A glycine on an exposed helix marks the centre of this site: with no side chain, it lets a binder reach right down to the backbone. It belongs to small ribosomal subunit protein bS6 from an unclassified Spirochaetota bacterium.

Target sequence: MRAYEAVLIFRPEGDLLAGGREFVKTLFSGGGCKVLKEEDMGDRLLAYAVKKSKRGFYVFYELEAEPESIHAMDKALKLRNEILKYLFIRKEE

Starting nanobody: EVQLVESGGGLVQAGGSLRLSCVASGIIVEDHTMAWYRQPPGNERDWVATIDGSSLKYADSVKGRFTVSRDNAKNTLYLQMNSLEPEDTATYYCWDLLHNIWGQGTLVTVSS

The predicted pose of the binder on its target:
């Protein structure tokens, strides 16, 4: 298990936001992650449009996860229309 | 088309054992991150266990009692449940992480 920070940017539209957040909740639990912290950073204007959206809903996470789990989740996140962008950063050192 | 079909649920007395099966088609179980979830009556779906390659992870509530495994020749995921408690009563689902696909569920009822 390693410590990670993650920022996920969801489509901000009602049903897509709710669906995206539910998917990520399932993904982190089923991917074997321990969520240490989850902070809603809110709806924000993007520096440039992503998937035709000019705005995104930002959520910050602190996680414990295996590197292999991060790779599996990365592949799954790429398939989701509800997720505009995401970044995992390994903490430490 | 990806499909997951659970079976093996039923009524069992506390302290008993059951083995659940999840037969997959459209994916190769060996190559995928897969998990078991359960939904107790009137509650949200809770994570139970994950298998990813040789890595096995369990929720604290089931550690030492439940074992996830697979049979690659049958493309089947298993959940062996021992020392069952009434709190284990739930509909159990298998899940494929990559495609976000769920089975239909199999009901486990543990009587005191």
């Amino acid at each position: 298990m390693r410590a990670y920070e993650a920022v996920l940017i969801f489509r901000p539209e009602g049903d897509l936001l709710a669906g995206g957040r539910e998917f990520v909740k399932t993904l982190f639990s089923g991917g074997g992650c321990k969520v240490l912290k989850e902070e809603d950073m809110g709806d924000r204007l993007l520096a440039y449009a992503v998937k035709k959206s000019k705005r995104g809903f930002y959520v910050f996470y602190e996680l414990e996860a295996e590197p292999e789990s991060i790779h599996a989740m990365d592949k799954a996140l790429k398939l989701r229309n509800e997720i505009l962008k995401y970044l995992f950063i390994r903490k430490e050192e | 088309e990806v499909q997951l079909v659970e079976s093996g649920g039923g009524l069992v007395q506390a302290g008993g054992s059951l083995r659940l099966s999840c037969v997959a088609s459209g994916i190769i179980v060996e190559d995928h991150t897969m998990a078991w979830y359960r939904q107790p009556p009137g509650n949200e779906r809770d994570w139970v266990a994950t298998i990813d390659g040789s890595s096995l992870k369990y929720a604290d509530s089931v550690k030492g009692r439940f074992t996830v495994s697979r049979d690659n020749a049958k493309n089947t995921l298993y959940l062996q449940m021992n020392s069952l408690e009434p709190e284990d009563t739930a509909t159990y689902y298998c899940w494929d992480l990559l495609h976000n696909i769920w089975g239909q569920g199999t009901l486990v009822t543990v009587s005191s």

Nothing here is measured in a lab: structures are computed, and each effect is judged from the predicted interface. Numbering runs sequentially along each chain, not by an antibody scheme.

At the start, the backbone of that glycine, target G30, hydrogen-bonds to binder Y37 and T50. The binder's W47, W95 and W102 lie against the same helix, and its E44 forms a salt bridge with target K25. From CDR3, L97 and L98 reach a second helix, while N100 touches target F23. Each step edits the baseline, the best design so far.

What happens with L98Y, in CDR3? Predicted binding is sharply reduced. Leucine rests against target K75 and L79, whereas the tyrosine variant has no reliable placement on the target. A broad, rigid ring may fit this patch poorly.

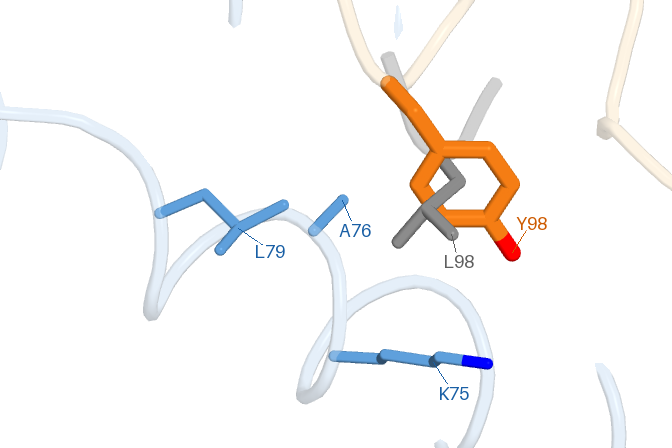
L98Y beside target K75, A76 and L79, with the old side chain gray, the new one orange and target residues blue. In every panel, a dashed line is a polar contact in that particular model; the text counts only contacts that most of the models share.

How about E30S, in the binder's CDR1? Computed binding goes up, and the edit enters the baseline. Neither glutamate nor serine holds a lasting contact with the target, so the contacts do not explain the gain.

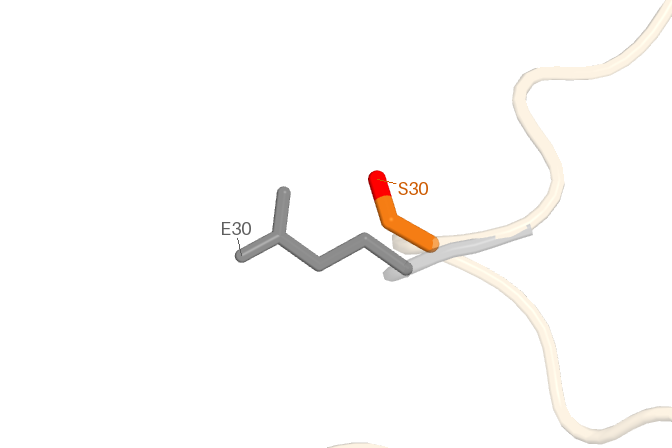
E30S on the binder, with no target residue near enough to draw.

What does the charge reversal K57E do in CDR2? It is expected to hurt badly. Lysine lies against target G32, and with glutamate the model cannot settle on a complex. Repulsion from nearby target E66 is a plausible cause, although the lysine shows no salt bridge to it.

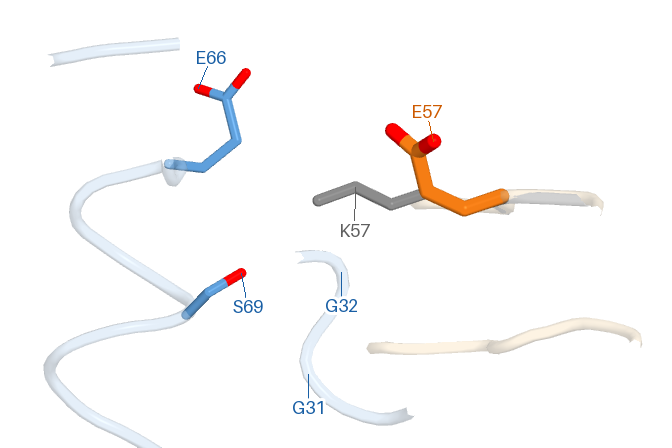
K57E laid onto the earlier design's pose, near target G31, G32, E66 and S69.

And T33Y, in CDR1? Computed binding goes down. Threonine only grazes target G30 and A72, while tyrosine hydrogen-bonds to the backbone of G30 and G31 and leans on A72. Binder W47 and L97 gain contacts too, but Y37 loses its packing on target G30, and W95 on L27 and G30. The ring may disturb the central packing more than its new bonds repay.

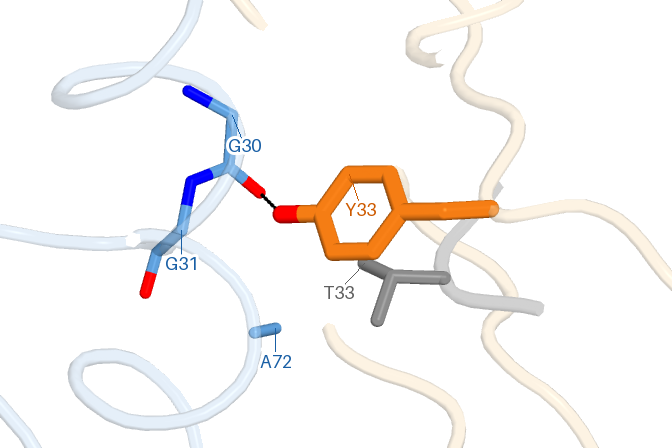
T33Y with target G30, G31 and A72.

How does T50R fare in CDR2? Predicted binding is greatly reduced. Threonine hydrogen-bonds to the backbone of target G30, and arginine leaves no dependable pose. Its long, charged side chain probably cannot reproduce that close approach.

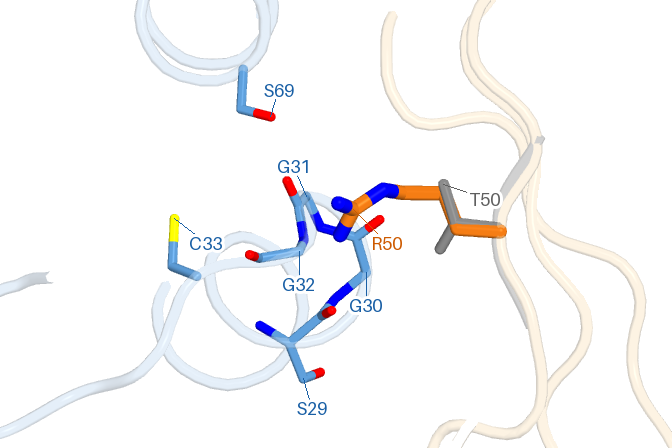
T50R laid onto the earlier design's pose, near target S29 through C33 and S69.

What if CDR3 takes an acid, with L98D? Computed binding falls steeply. The complex becomes uncertain, so there is no evidence of a salt bridge to target K75. Leucine's packing against that lysine and L79 seems worth more than an opposite charge.

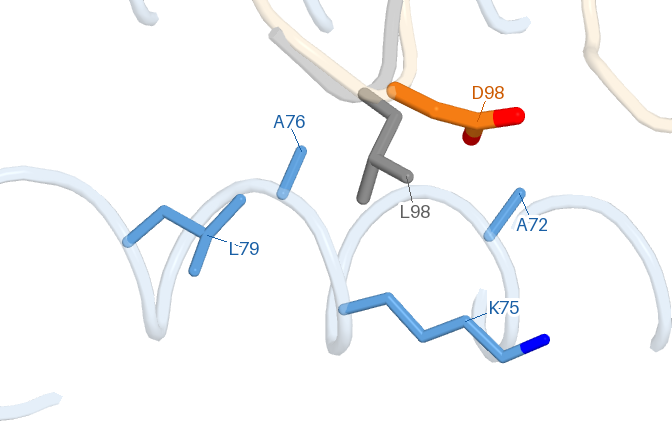
L98D laid onto the earlier design's pose, near target A72, K75, A76 and L79.

What about L97N, one position earlier? Predicted binding is essentially unchanged, and the baseline keeps leucine. Contacts with target L27, A72 and M73 give way to packing on A76. Binder Y37 and W95 stop packing on target G30, but W47 picks up G30 and G32, and W95 reaches F23. These shifts may roughly cancel.

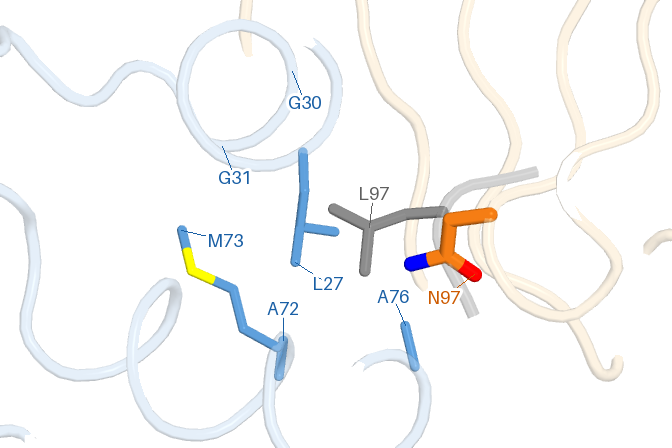
L97N among target L27, A72, M73 and A76.

Where does a small polar residue lead, with L98S? The edit is expected to hurt a great deal. No trustworthy pose emerges, presumably because serine offers too little nonpolar surface to replace leucine against target K75 and L79.

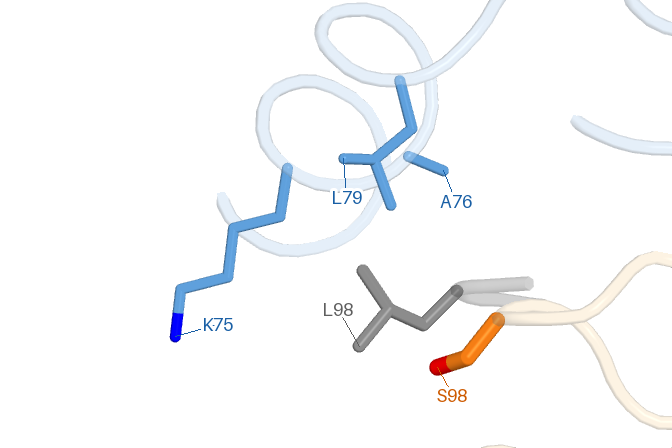
L98S with target K75, A76 and L79.

What comes of N100V, further along CDR3? Computed binding goes far down. Asparagine sits against target F23, and although valine might seem a natural partner for an aromatic ring, the variant cannot be placed with confidence. Asparagine's polarity or backbone preferences may matter to the loop.

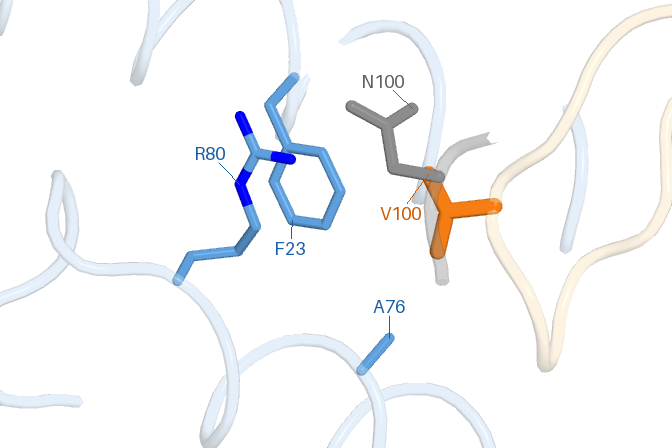
N100V with target F23, A76 and R80.

How does the positive charge of L98K play out? Predicted binding is strongly reduced, with no well-defined complex. Where leucine meets target K75 and L79, lysine would bring like charges together, which may add to the cost of losing leucine's shape.

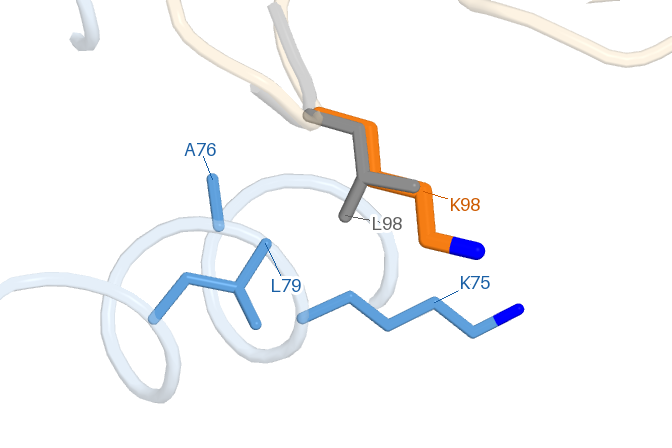
L98K with target K75, A76 and L79.

What follows from D52Q, in CDR2? Predicted binding is improved, and the edit joins E30S in the baseline. Aspartate has no persistent target contact, but glutamine packs against target E68 and hydrogen-bonds to its backbone and to S69. Binder K57 also gains a hydrogen bond to the backbone of target G32. A longer, neutral side chain probably approaches the acidic E68 more easily.

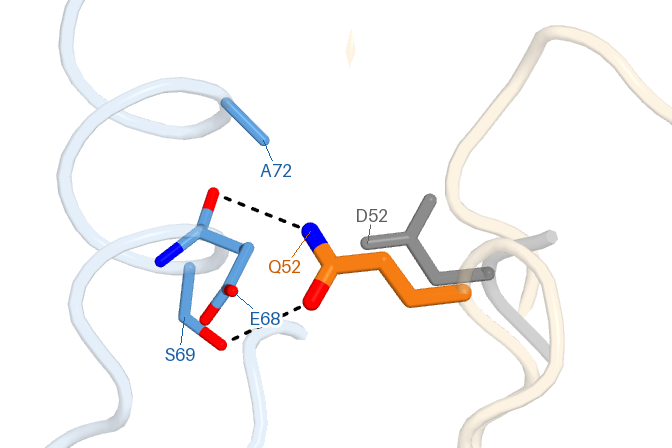
D52Q with target E68, S69 and A72.

What does T50V do, swapping a hydroxyl for a methyl? It is expected to hurt severely, and the pose becomes unreliable. Valine is about the size of threonine, but its side chain cannot hydrogen-bond to target G30. Together with T50R, this suggests a need for a hydrogen-bonding group on a short side chain.

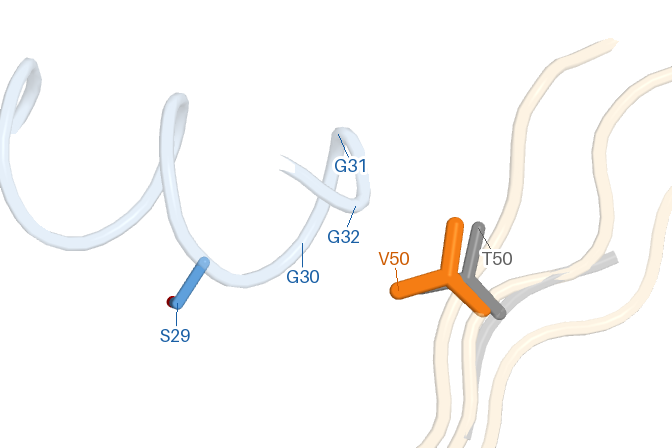
T50V laid onto the earlier design's pose, near target S29, G30, G31 and G32.

And N100L, which roughly keeps asparagine's outline? Computed binding drops sharply. In place of the contact with target F23 there is no convincing arrangement of the two proteins. Shape alone apparently does not substitute for the amide.

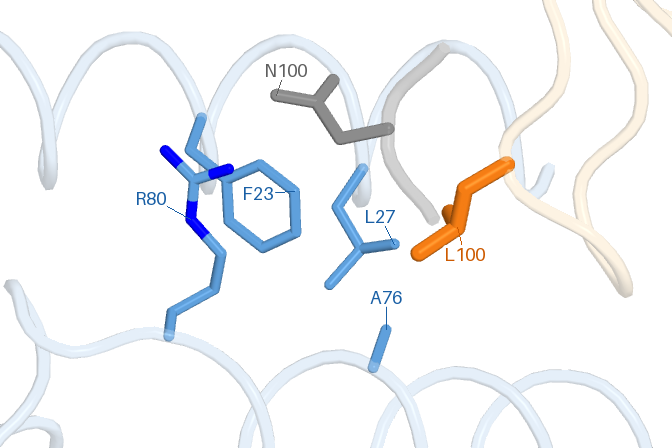
N100L with target F23, L27, A76 and R80.

How does the more flexible N100M compare with the baseline? Predicted binding is again greatly reduced, without a settled pose. Branched and unbranched nonpolar residues alike fare poorly beside target F23, hinting at a role for asparagine that its packing does not reveal.

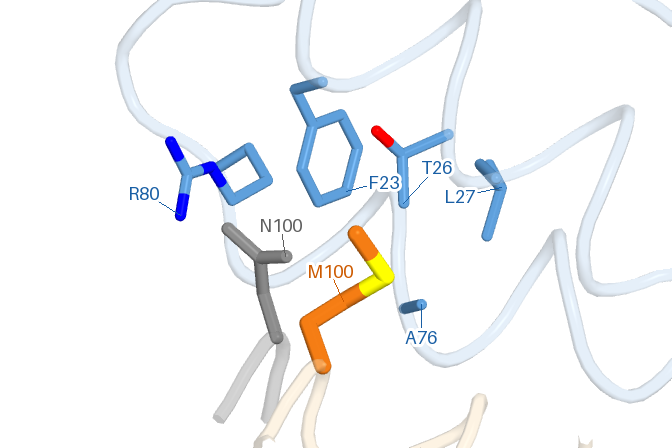
N100M with target F23, T26, L27, A76 and R80.

What is the effect of L98V, one carbon smaller? Computed binding goes down, though less drastically than with the earlier edits here. Valine keeps the contact with target K75 but loses L79, so leucine's extra reach probably matters. Binder K57 also trades its hydrogen bond to target G32 for simple packing.

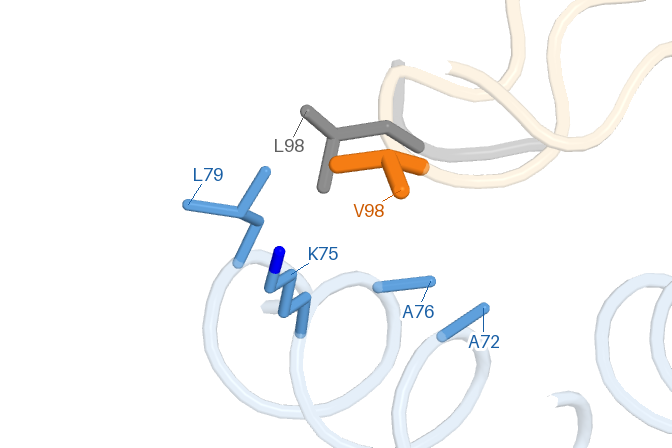
L98V with target A72, K75, A76 and L79.

What does L97M bring to CDR3? It is expected to help, and it is carried into the baseline. Methionine touches target L27, A72 and M73 just as leucine does, while binder K57 loses its hydrogen bond to target G32. The contacts alone do not explain the gain, but a flexible chain may settle more comfortably between the helices.

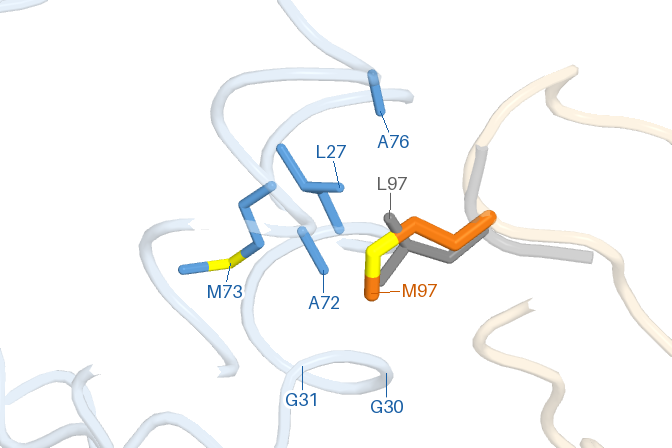
L97M among target L27, A72, M73 and A76.

And what of L98P? Predicted binding is heavily reduced. Leucine's packing on target K75 and L79 dwindles to a faint brush with A76 and L79, and binder Q52 loses its hydrogen bond to the backbone of target E68. Proline is short and constrains the backbone, so it may both withdraw the contact and shift the loop.

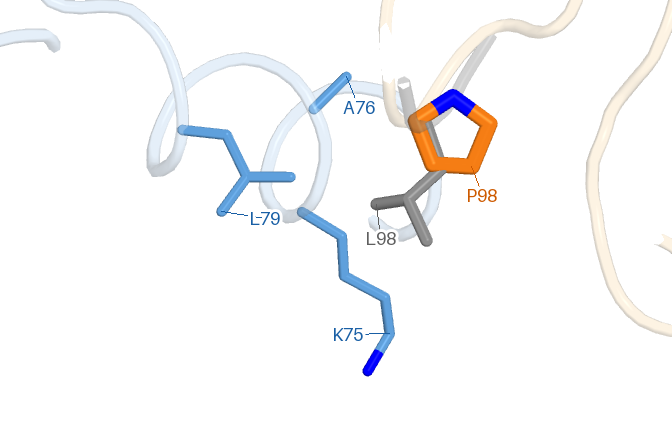
L98P with target K75, A76 and L79.

The best design overall carries E30S, D52Q and L97M. Its predicted binding is greatly improved over the start, and its interface is modelled with confidence.

Final sequence: EVQLVESGGGLVQAGGSLRLSCVASGIIVSDHTMAWYRQPPGNERDWVATIQGSSLKYADSVKGRFTVSRDNAKNTLYLQMNSLEPEDTATYYCWDMLHNIWGQGTLVTVSS

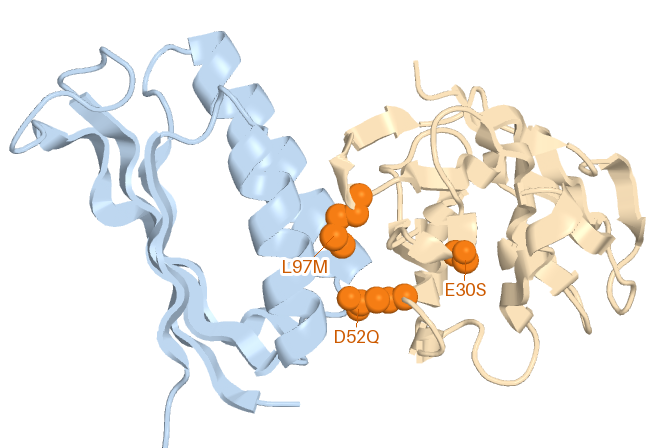
The final complex, with the target pale blue, the binder pale orange and side chains that differ from the start as orange spheres.

So what does this target want? The predictions favor a close fit over the helix bearing target T26, S29 and G30, with binder Y37 and T50 hydrogen-bonding to its backbone. Binder W47, W95 and W102 supply packing and E44 pairs with target K25, though no step tests these residues or Y37. Along the second helix, they favor glutamine at binder position 52 for target E68 and S69, methionine at 97 for A72 and M73, and leucine at 98 to span K75 and L79. They also prefer asparagine at binder position 100, beside target F23 and R80, and serine over glutamate at binder position 30.

They argue against a long or nonpolar side chain at binder position 50, nonpolar replacements at 100, tyrosine at 33, and glutamate at 57, even though K57 ends without a steady contact. At 98, aromatic, charged, small polar and proline replacements all cost heavily, and even valine falls short of leucine.